Student: The target is the YdaS/YdaT antitoxin of a toxin-antitoxin system from Alteromonadales, possibly just one domain of it.

Target sequence: MNNIAKAVKIYGGQTKLGNALGVKQASVWDWMNKYGQAPAKYITRISELTNGQVTIDELLADHVKTDKESAA

Starting nanobody: QVQLVETGGGLVQAGGSLRLSCAASGRTFSSYVIAWFRQAPGTEREFVALILSDGITVYADSVKGRFVISRDNDKNMAYLQMNSLKSEDTAIYYCGAHDSDLHGRLLSSSVYDYWGQGTQVTVSS

Computed backbone of the complex, before any changes:
């Protein structure tokens, strides 16, 4: 489970988190299932909404994964 | 559109310090993630440090405790304070900008849409 999905579970669902952030439930679904992350602009606010149960560092982890493939 | 210019590179003795600046023009970069990458000859561009629009920072393990990234959104400036420099820090240093409203893997150079021309840092022993 990626850290945005953990935050959704803790906060009480995709619609509830979306409403708190001012975004549609479909956007939250895409974060969880397509991107594996919310956009970086939301990291601090999502952590706050979970009362720190998902930390900033945990949410950052989904953005700072290294690409192990060789890059040109 | 954002244009970035790095300054502050130069020759410095090992153990010394250097401060790089990244100036943005055309638009404020207050909504961008700003990152420094570096590239030595024969290597890939390597992540050094990033700073989110709200001031959260991430560092590569190789520079933690020695480098400090900061930003001044009012002046459209980002900075990289480099302390305790080592010969392996020798590289061309680039600043890049990533729109924080987009998705991406922030340690990958591919997600940064805007780049400066780079500034050379050379650390002599």
């Amino acid at each position: 489970m990626n850290n945005i999905a953990k935050a959704v579970k803790i906060y009480g669902g995709q619609t509830k988190l979306g409403n708190a952030l001012g975004v549609k439930q479909a956007s939250v679904w895409d974060w969880m299932n397509k991107y594996g992350q919310a956009p970086a602009k939301y990291i601090t606010r999502i952590s706050e909404l979970t009362n720190g149960q998902v930390t900033i560092d945990e949410l950052l982890a989904d953005h700072v994964k290294t690409d192990k493939e060789s890059a040109a | 559109q954002v244009q970035l210019v790095e300054t502050g590179g130069g020759l410095v003795q090992a153990g010394g310090s250097l401060r790089l600046s990244c100036a943005a023009s055309g638009r404020t970069f207050s909504s961008y993630v700003i990152a420094w990458f570096r590239q030595a000859p024969g290597t890939e561009r390597e992540f050094v440090a990033l700073i989110l629009s709200d001031g959260i920072t991430v560092y590569a393990d190789s520079v933690k405790g020695r480098f400090v990234i900061s930003r001044d959104n009012d002046k459209n400036m980002a900075y990289l304070q480099m302390n305790s420099l080592k010969s392996e820090d020798t590289a061309i240093y680039y600043c890049g900008a990533h729109d924080s409203d987009l998705h991406g893997r922030l340690l990958s150079s591919s997600v940064y849409d805007y780049w400066g021309q780079g500034t050379q840092v050379t650390v002599s022993s």

Tutor: All structures and outcomes here are computed predictions, with no binding measured.

Student: Numbering each chain sequentially, the first step is Ile56→Thr in the nanobody's CDR2. What does it do?

Tutor: The original isoleucine rests against a target residue that happens to be Ile56 too. The variant is expected to be a much weaker binder, and the starting design remains the baseline. No reliable bound arrangement emerges. Threonine is smaller and more polar, but without a structure to trust, the cause stays open.

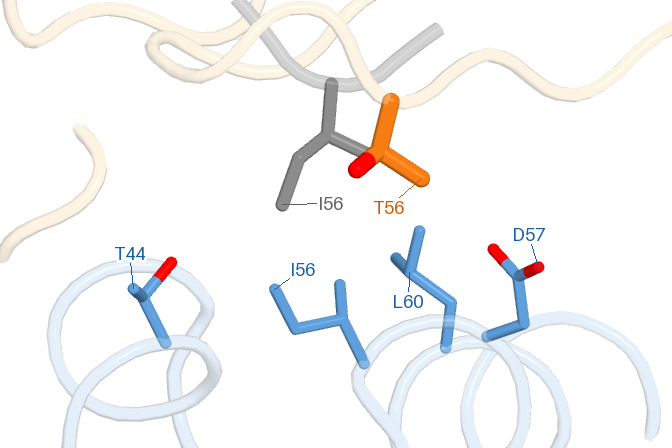
Binder Ile56→Thr near target Thr44, Ile56, Asp57 and Leu60, with the old side chain gray, the new one orange and target residues blue. In every panel, a dashed line is a polar contact in that particular model; the description keeps to bonds found in a majority of the models.

Student: What about His103→Phe/Arg105→Asn, in CDR3?

Tutor: His103 lies against the target's Trp31, Tyr35, Gln37 and Pro39 and hydrogen-bonds to the Gln37 backbone. Arg105 touches target Lys65 and bonds to its backbone. The modelled interface improves, and this pair becomes the baseline. Phe103 gives up the hydrogen bond but keeps those neighbors and adds Ala38, while Asn105 preserves the Lys65 contacts. A nonpolar ring may suit the aromatic patch, and removing a positive charge beside lysine may help, though neither substitution is tested alone.

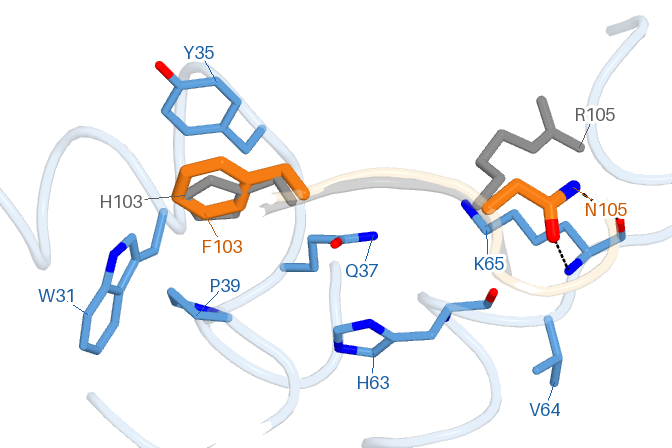
His103→Phe/Arg105→Asn with target Trp31, Tyr35, Gln37, Pro39, His63, Val64 and Lys65.

Student: That ring now sits among the target's Trp31, Tyr35 and Gln37 through Pro39. How does Phe103→Ser fare?

Tutor: It is predicted to impair binding severely, so Phe103 stays. The nanobody no longer finds a convincing placement. Serine is probably too small to cover a surface that both histidine and phenylalanine reach with their flat rings.

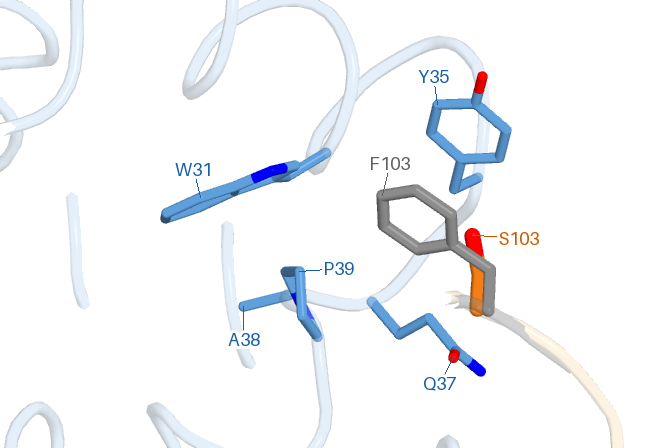
Phe103→Ser laid onto the earlier design's pose, with target Trp31, Tyr35, Gln37, Ala38 and Pro39.

Student: And Asp101→Leu/Leu106→Val, also in CDR3?

Tutor: Asp101 forms a salt bridge with target Lys41, and Leu106 leans on target His63, their backbones hydrogen-bonded. The calculation favors the pair, and both carry forward. The salt bridge and that backbone bond disappear, but Leu101 contacts Lys41 and Tyr42, and Val106 still meets His63. Elsewhere, the binder gains packing on Ala40 and Thr44, while losing it on Ala38 and Leu60, along with the bond to Lys65. Exposed salt bridges often contribute little, so covering lysine's hydrocarbon stem and the tyrosine may be worth more, but the credit belongs to the pair.

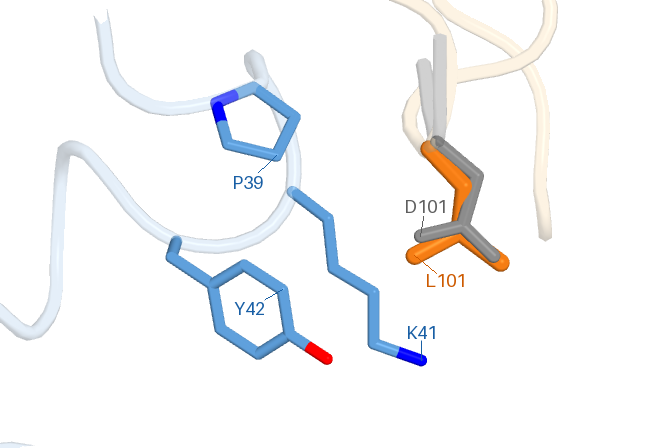
Asp101→Leu beside target Pro39, Lys41 and Tyr42.

Student: Binder Leu52, at the edge of CDR2, contacts the target's Ile43. What happens with Leu52→Val?

Tutor: The modelled interface deteriorates, and the baseline keeps leucine. Valine only grazes target Ala40, although binder Val58 regains its contact with Leu60. Being one carbon shorter, valine apparently cannot reach Ile43, so hydrophobic character alone seems insufficient.

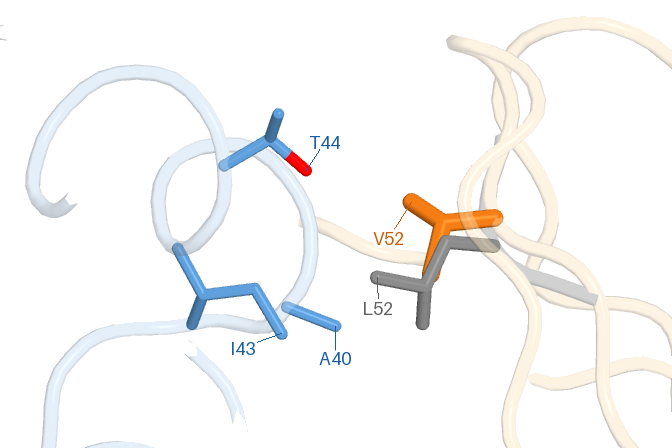
Leu52→Val near target Ala40, Ile43 and Thr44.

Student: What is the prediction for Ser53→Asp/Asn105→Trp?

Tutor: Ser53, in CDR2, has no lasting contact with the target. Asn105 by now nestles against the target's His63, Val64 and Asp67, hydrogen-bonding to the aspartate. The calculation strongly disfavors this pair, and it is dropped. No dependable complex is predicted. Tryptophan might crowd that helix and lose the bond, or the new charge might unsettle CDR2; the two effects cannot be separated.

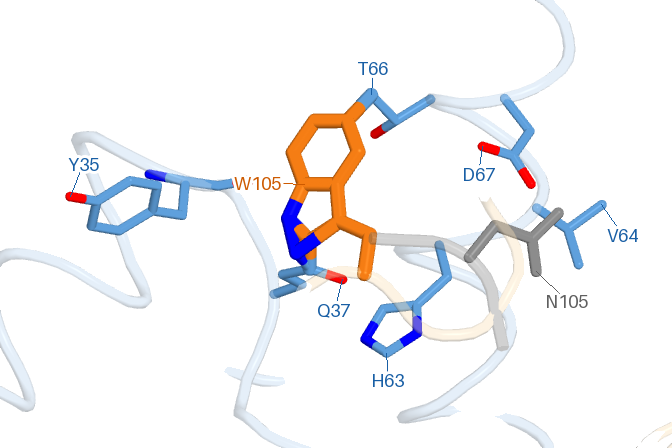
Asn105→Trp with target Tyr35, Gln37, His63, Val64, Thr66 and Asp67.

Student: Next door, binder Val106 rests on target His63. What does Val106→Gly do?

Tutor: A far weaker binder is expected, so valine is retained. The binding position becomes uncertain. Glycine removes the side chain that meets His63 and makes the backbone more flexible, either of which could undermine CDR3.

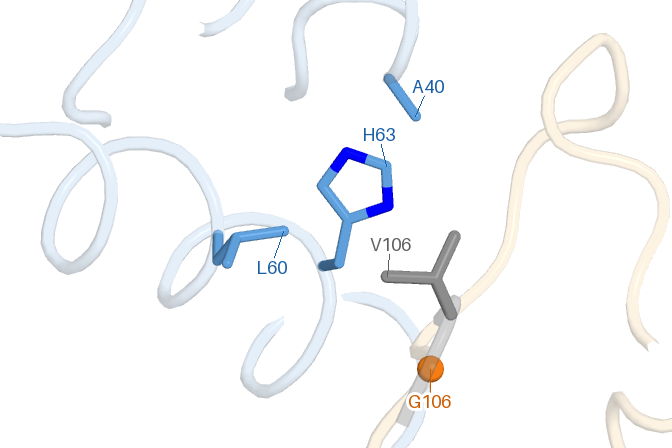
Val106→Gly near target Ala40, Leu60 and His63.

Student: Binder Leu101 covers the target's Lys41 and Tyr42. How about Leu101→Trp?

Tutor: This substitution is disfavored by the calculation, leaving the baseline unchanged. Tryptophan touches the same residues, so the contacts don't explain the loss. Perhaps its large, rigid ring fits less comfortably while reaching nothing new.

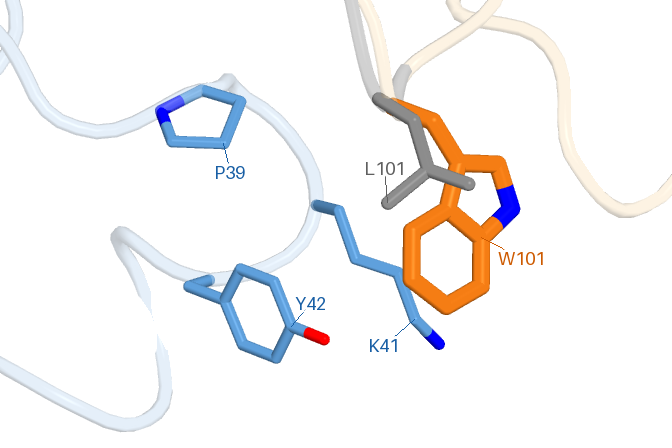
Leu101→Trp beside target Pro39, Lys41 and Tyr42.

Student: Back in CDR2, what comes of Ile56→Ser?

Tutor: At this point the binder's isoleucine touches the target's Thr44 and Ile56. The substitution is predicted to improve binding and joins the baseline. Serine hydrogen-bonds to Thr44, and binder Val58 settles back onto Leu60. A small side chain with a well-placed hydroxyl may let the loop sit better.

Student: But threonine has a hydroxyl too.

Tutor: Yes, so a hydroxyl alone cannot be the explanation. Threonine's extra methyl might restrict how it points. That variant also comes before the CDR3 substitutions, so the comparison is imperfect.

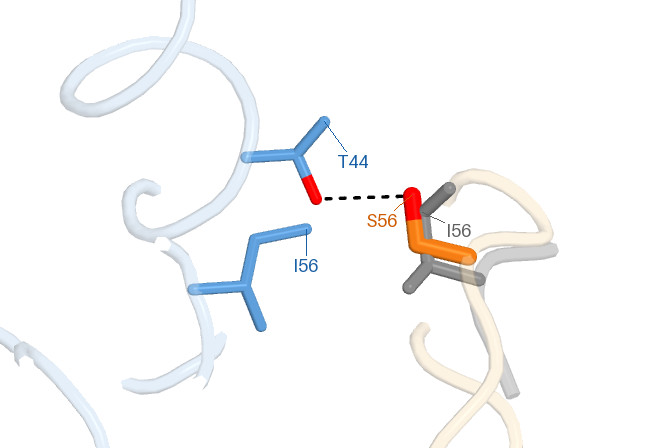
Binder Ile56→Ser with target Thr44 and Ile56.

Student: Nearby, binder Asp54 both touches and hydrogen-bonds to target Thr44. What follows from Asp54→Leu?

Tutor: The result is expected to be a stronger binder, and it becomes the baseline. Leucine lies against Thr44 without the hydrogen bond, Ser56 now packs there too, and Leu52 makes contact with target Ile43. With Ser56 already supplying a polar partner for Thr44, leucine plausibly adds nonpolar cover and avoids the cost of stripping water from a charge.

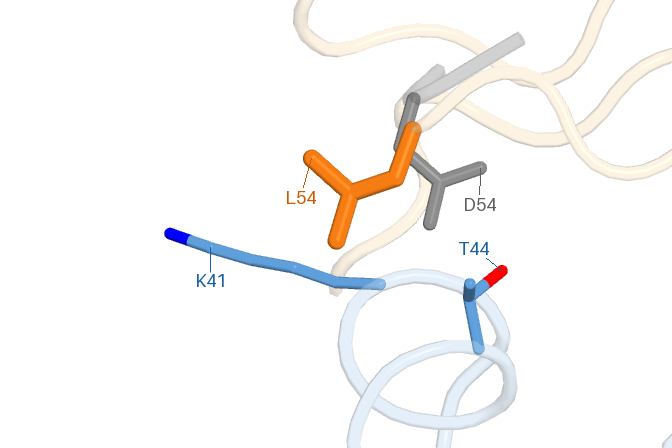
Asp54→Leu near target Lys41 and Thr44.

Student: In CDR3, the backbone of Gly104 hydrogen-bonds to the target's Gln37 and His63. What about Gly104→Ala?

Tutor: It is predicted to impair binding, and glycine stays. Those bonds survive, so the contacts offer no explanation. The loop may need a backbone shape that glycine adopts more easily, or there may be little room for a methyl group.

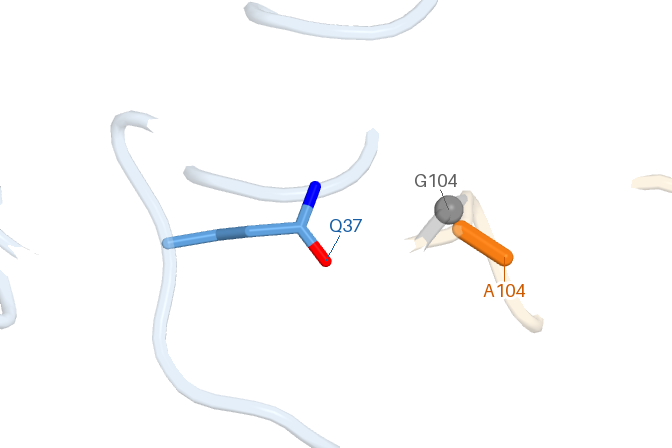
Gly104→Ala beside target Gln37.

Student: How does Leu52→Asn turn out, given that leucine's contact with target Ile43?

Tutor: The modelled interface deteriorates sharply, and the substitution is discarded. No bound structure can be predicted with confidence. Asparagine is roughly leucine's shape, but its polar amide is a poor partner for isoleucine. Together with the valine result, this suggests the position needs both reach and hydrophobicity.

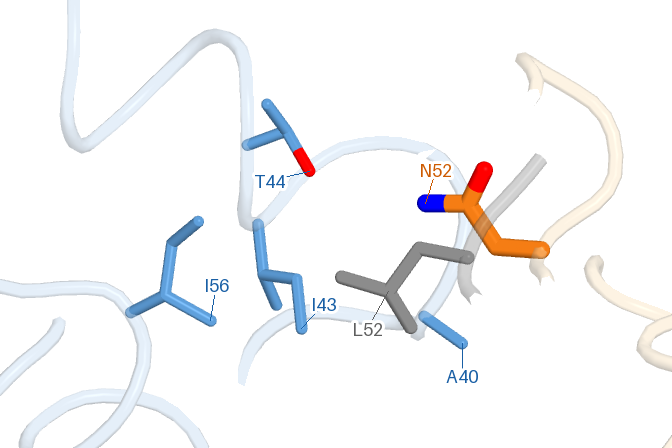
Leu52→Asn near target Ala40, Ile43, Thr44 and Ile56.

Student: And Ser100→Thr/Leu101→Phe?

Tutor: Ser100 lies against the target's Ala40 and Lys41, bonded to them backbone to backbone, while Leu101 touches Lys41 and Tyr42. This variant is expected to bind much more weakly, so the baseline stands. The backbone bonds persist, but Thr100 loses the packing on Ala40 and Phe101 misses Tyr42. Extra bulk may spoil the fit, as the tryptophan result also suggests, though either substitution could be responsible.

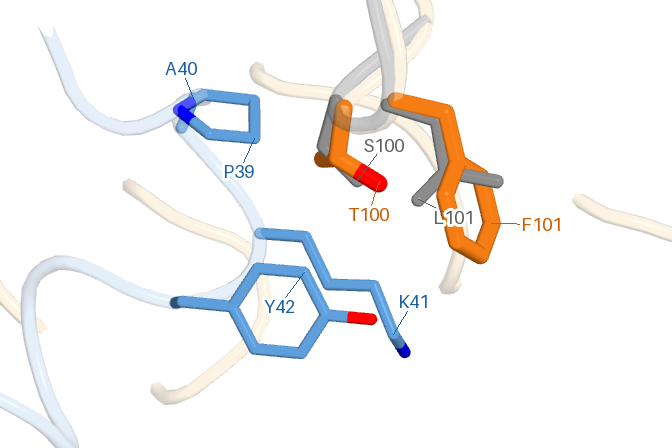
Ser100→Thr/Leu101→Phe with target Pro39, Ala40, Lys41 and Tyr42.

Student: Further along CDR3, Leu107 meets target Val64. What is the effect of Leu107→Ala?

Tutor: The calculation disfavors it by a wide margin, so leucine remains. Alanine makes no consistent contact with the target. It is probably too short to reach Val64, and that modest-looking hydrophobic contact appears to matter a great deal.

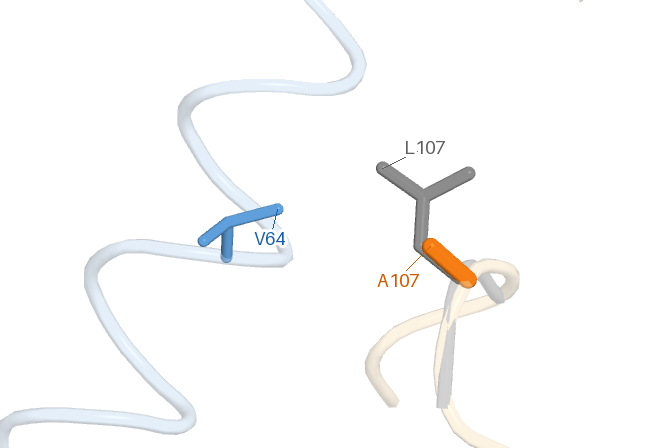
Leu107→Ala beside target Val64.

Student: What about Leu54→Arg/Gly104→Ser, which alters both loops?

Tutor: Leu54 covers target Thr44, and Gly104 makes its backbone bonds to Gln37 and His63. Binding is predicted to be greatly impaired, and neither substitution is kept. Arg54 still touches Thr44 and forms a salt bridge with target Glu48, but it also presses against the like-charged Arg45. Ser104 retains the backbone bonds. Repulsion could offset the salt bridge, and serine may share alanine's difficulty at 104, but their contributions are unresolved.

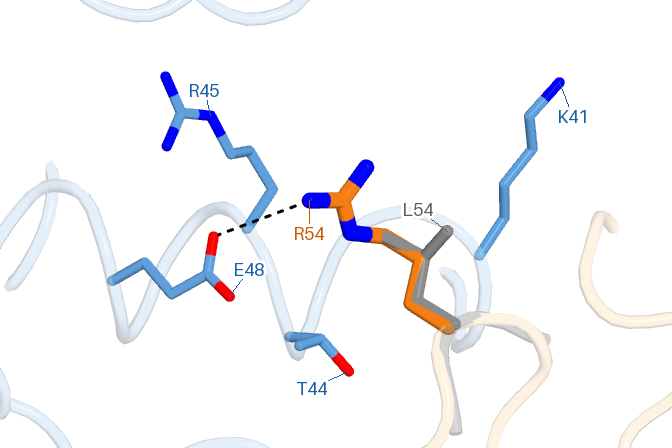
Leu54→Arg near target Lys41, Thr44, Arg45 and Glu48.

Student: How does Val58→Pro/Ser100→Glu compare with the baseline?

Tutor: Val58, in CDR2, touches target Leu60, and Ser100 holds Ala40 and Lys41 through packing and backbone bonds. The modelled interface deteriorates, so the pair is set aside. Both new residues keep those contacts, but binder Ser56 stops packing against Thr44. Proline may reshape CDR2, and glutamate shows no salt bridge to Lys41 in return for its charge. Neither can be blamed individually.

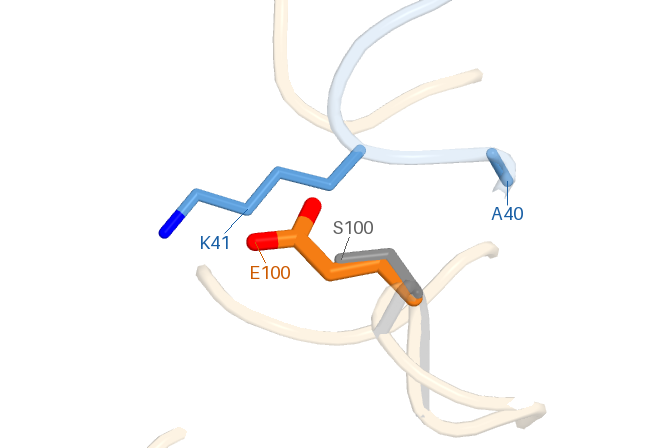
Ser100→Glu beside target Ala40 and Lys41.

Student: Which design comes out best overall?

Tutor: The one carrying Asp54→Leu/Ile56→Ser/Asp101→Leu/His103→Phe/Arg105→Asn/Leu106→Val. It is expected to be a much stronger binder than the starting nanobody, and its interface is predicted with confidence.

Its sequence is: QVQLVETGGGLVQAGGSLRLSCAASGRTFSSYVIAWFRQAPGTEREFVALILSLGSTVYADSVKGRFVISRDNDKNMAYLQMNSLKSEDTAIYYCGAHDSLLFGNVLSSSVYDYWGQGTQVTVSS

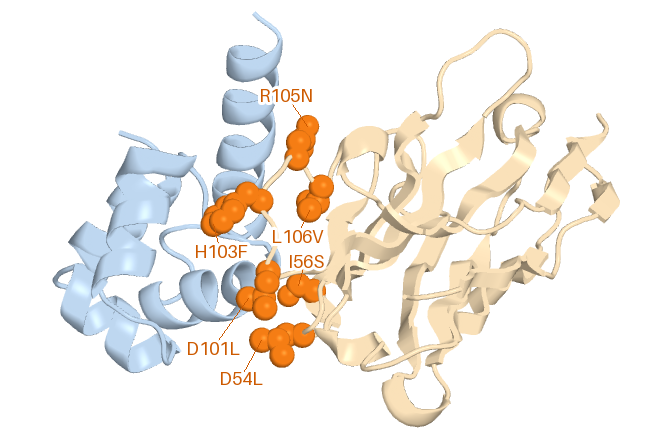
The whole final complex, with the target pale blue, the binder pale orange and side chains that differ from the start as orange spheres.

Student: So what does this target want from a binder?

Tutor: The predictions favor well-fitted nonpolar side chains supported by hydrogen bonds. In CDR3, that means a ring at 103 against the target's Trp31, Tyr35 and Pro39, and medium-sized aliphatic residues at 101, 106 and 107, facing Lys41 and Tyr42, His63, and Val64 respectively. Ser100 and Gly104 supply backbone bonds, and Asn105 bonds to Asp67. In CDR2, they favor leucine at 52 for target Ile43, with Leu54 and a small, hydrogen-bonding Ser56 sharing Thr44, while Val58 covers Leu60.

They disfavor trimming the side chains at 52, 103, 106 or 107, and placing a polar amide at 52, a bulky aromatic at 101 or a side chain at 104. Salt bridges look dispensable, since the best predicted design has none across the interface, and a positive charge beside target Arg45 is suspect, although that evidence comes from a paired substitution.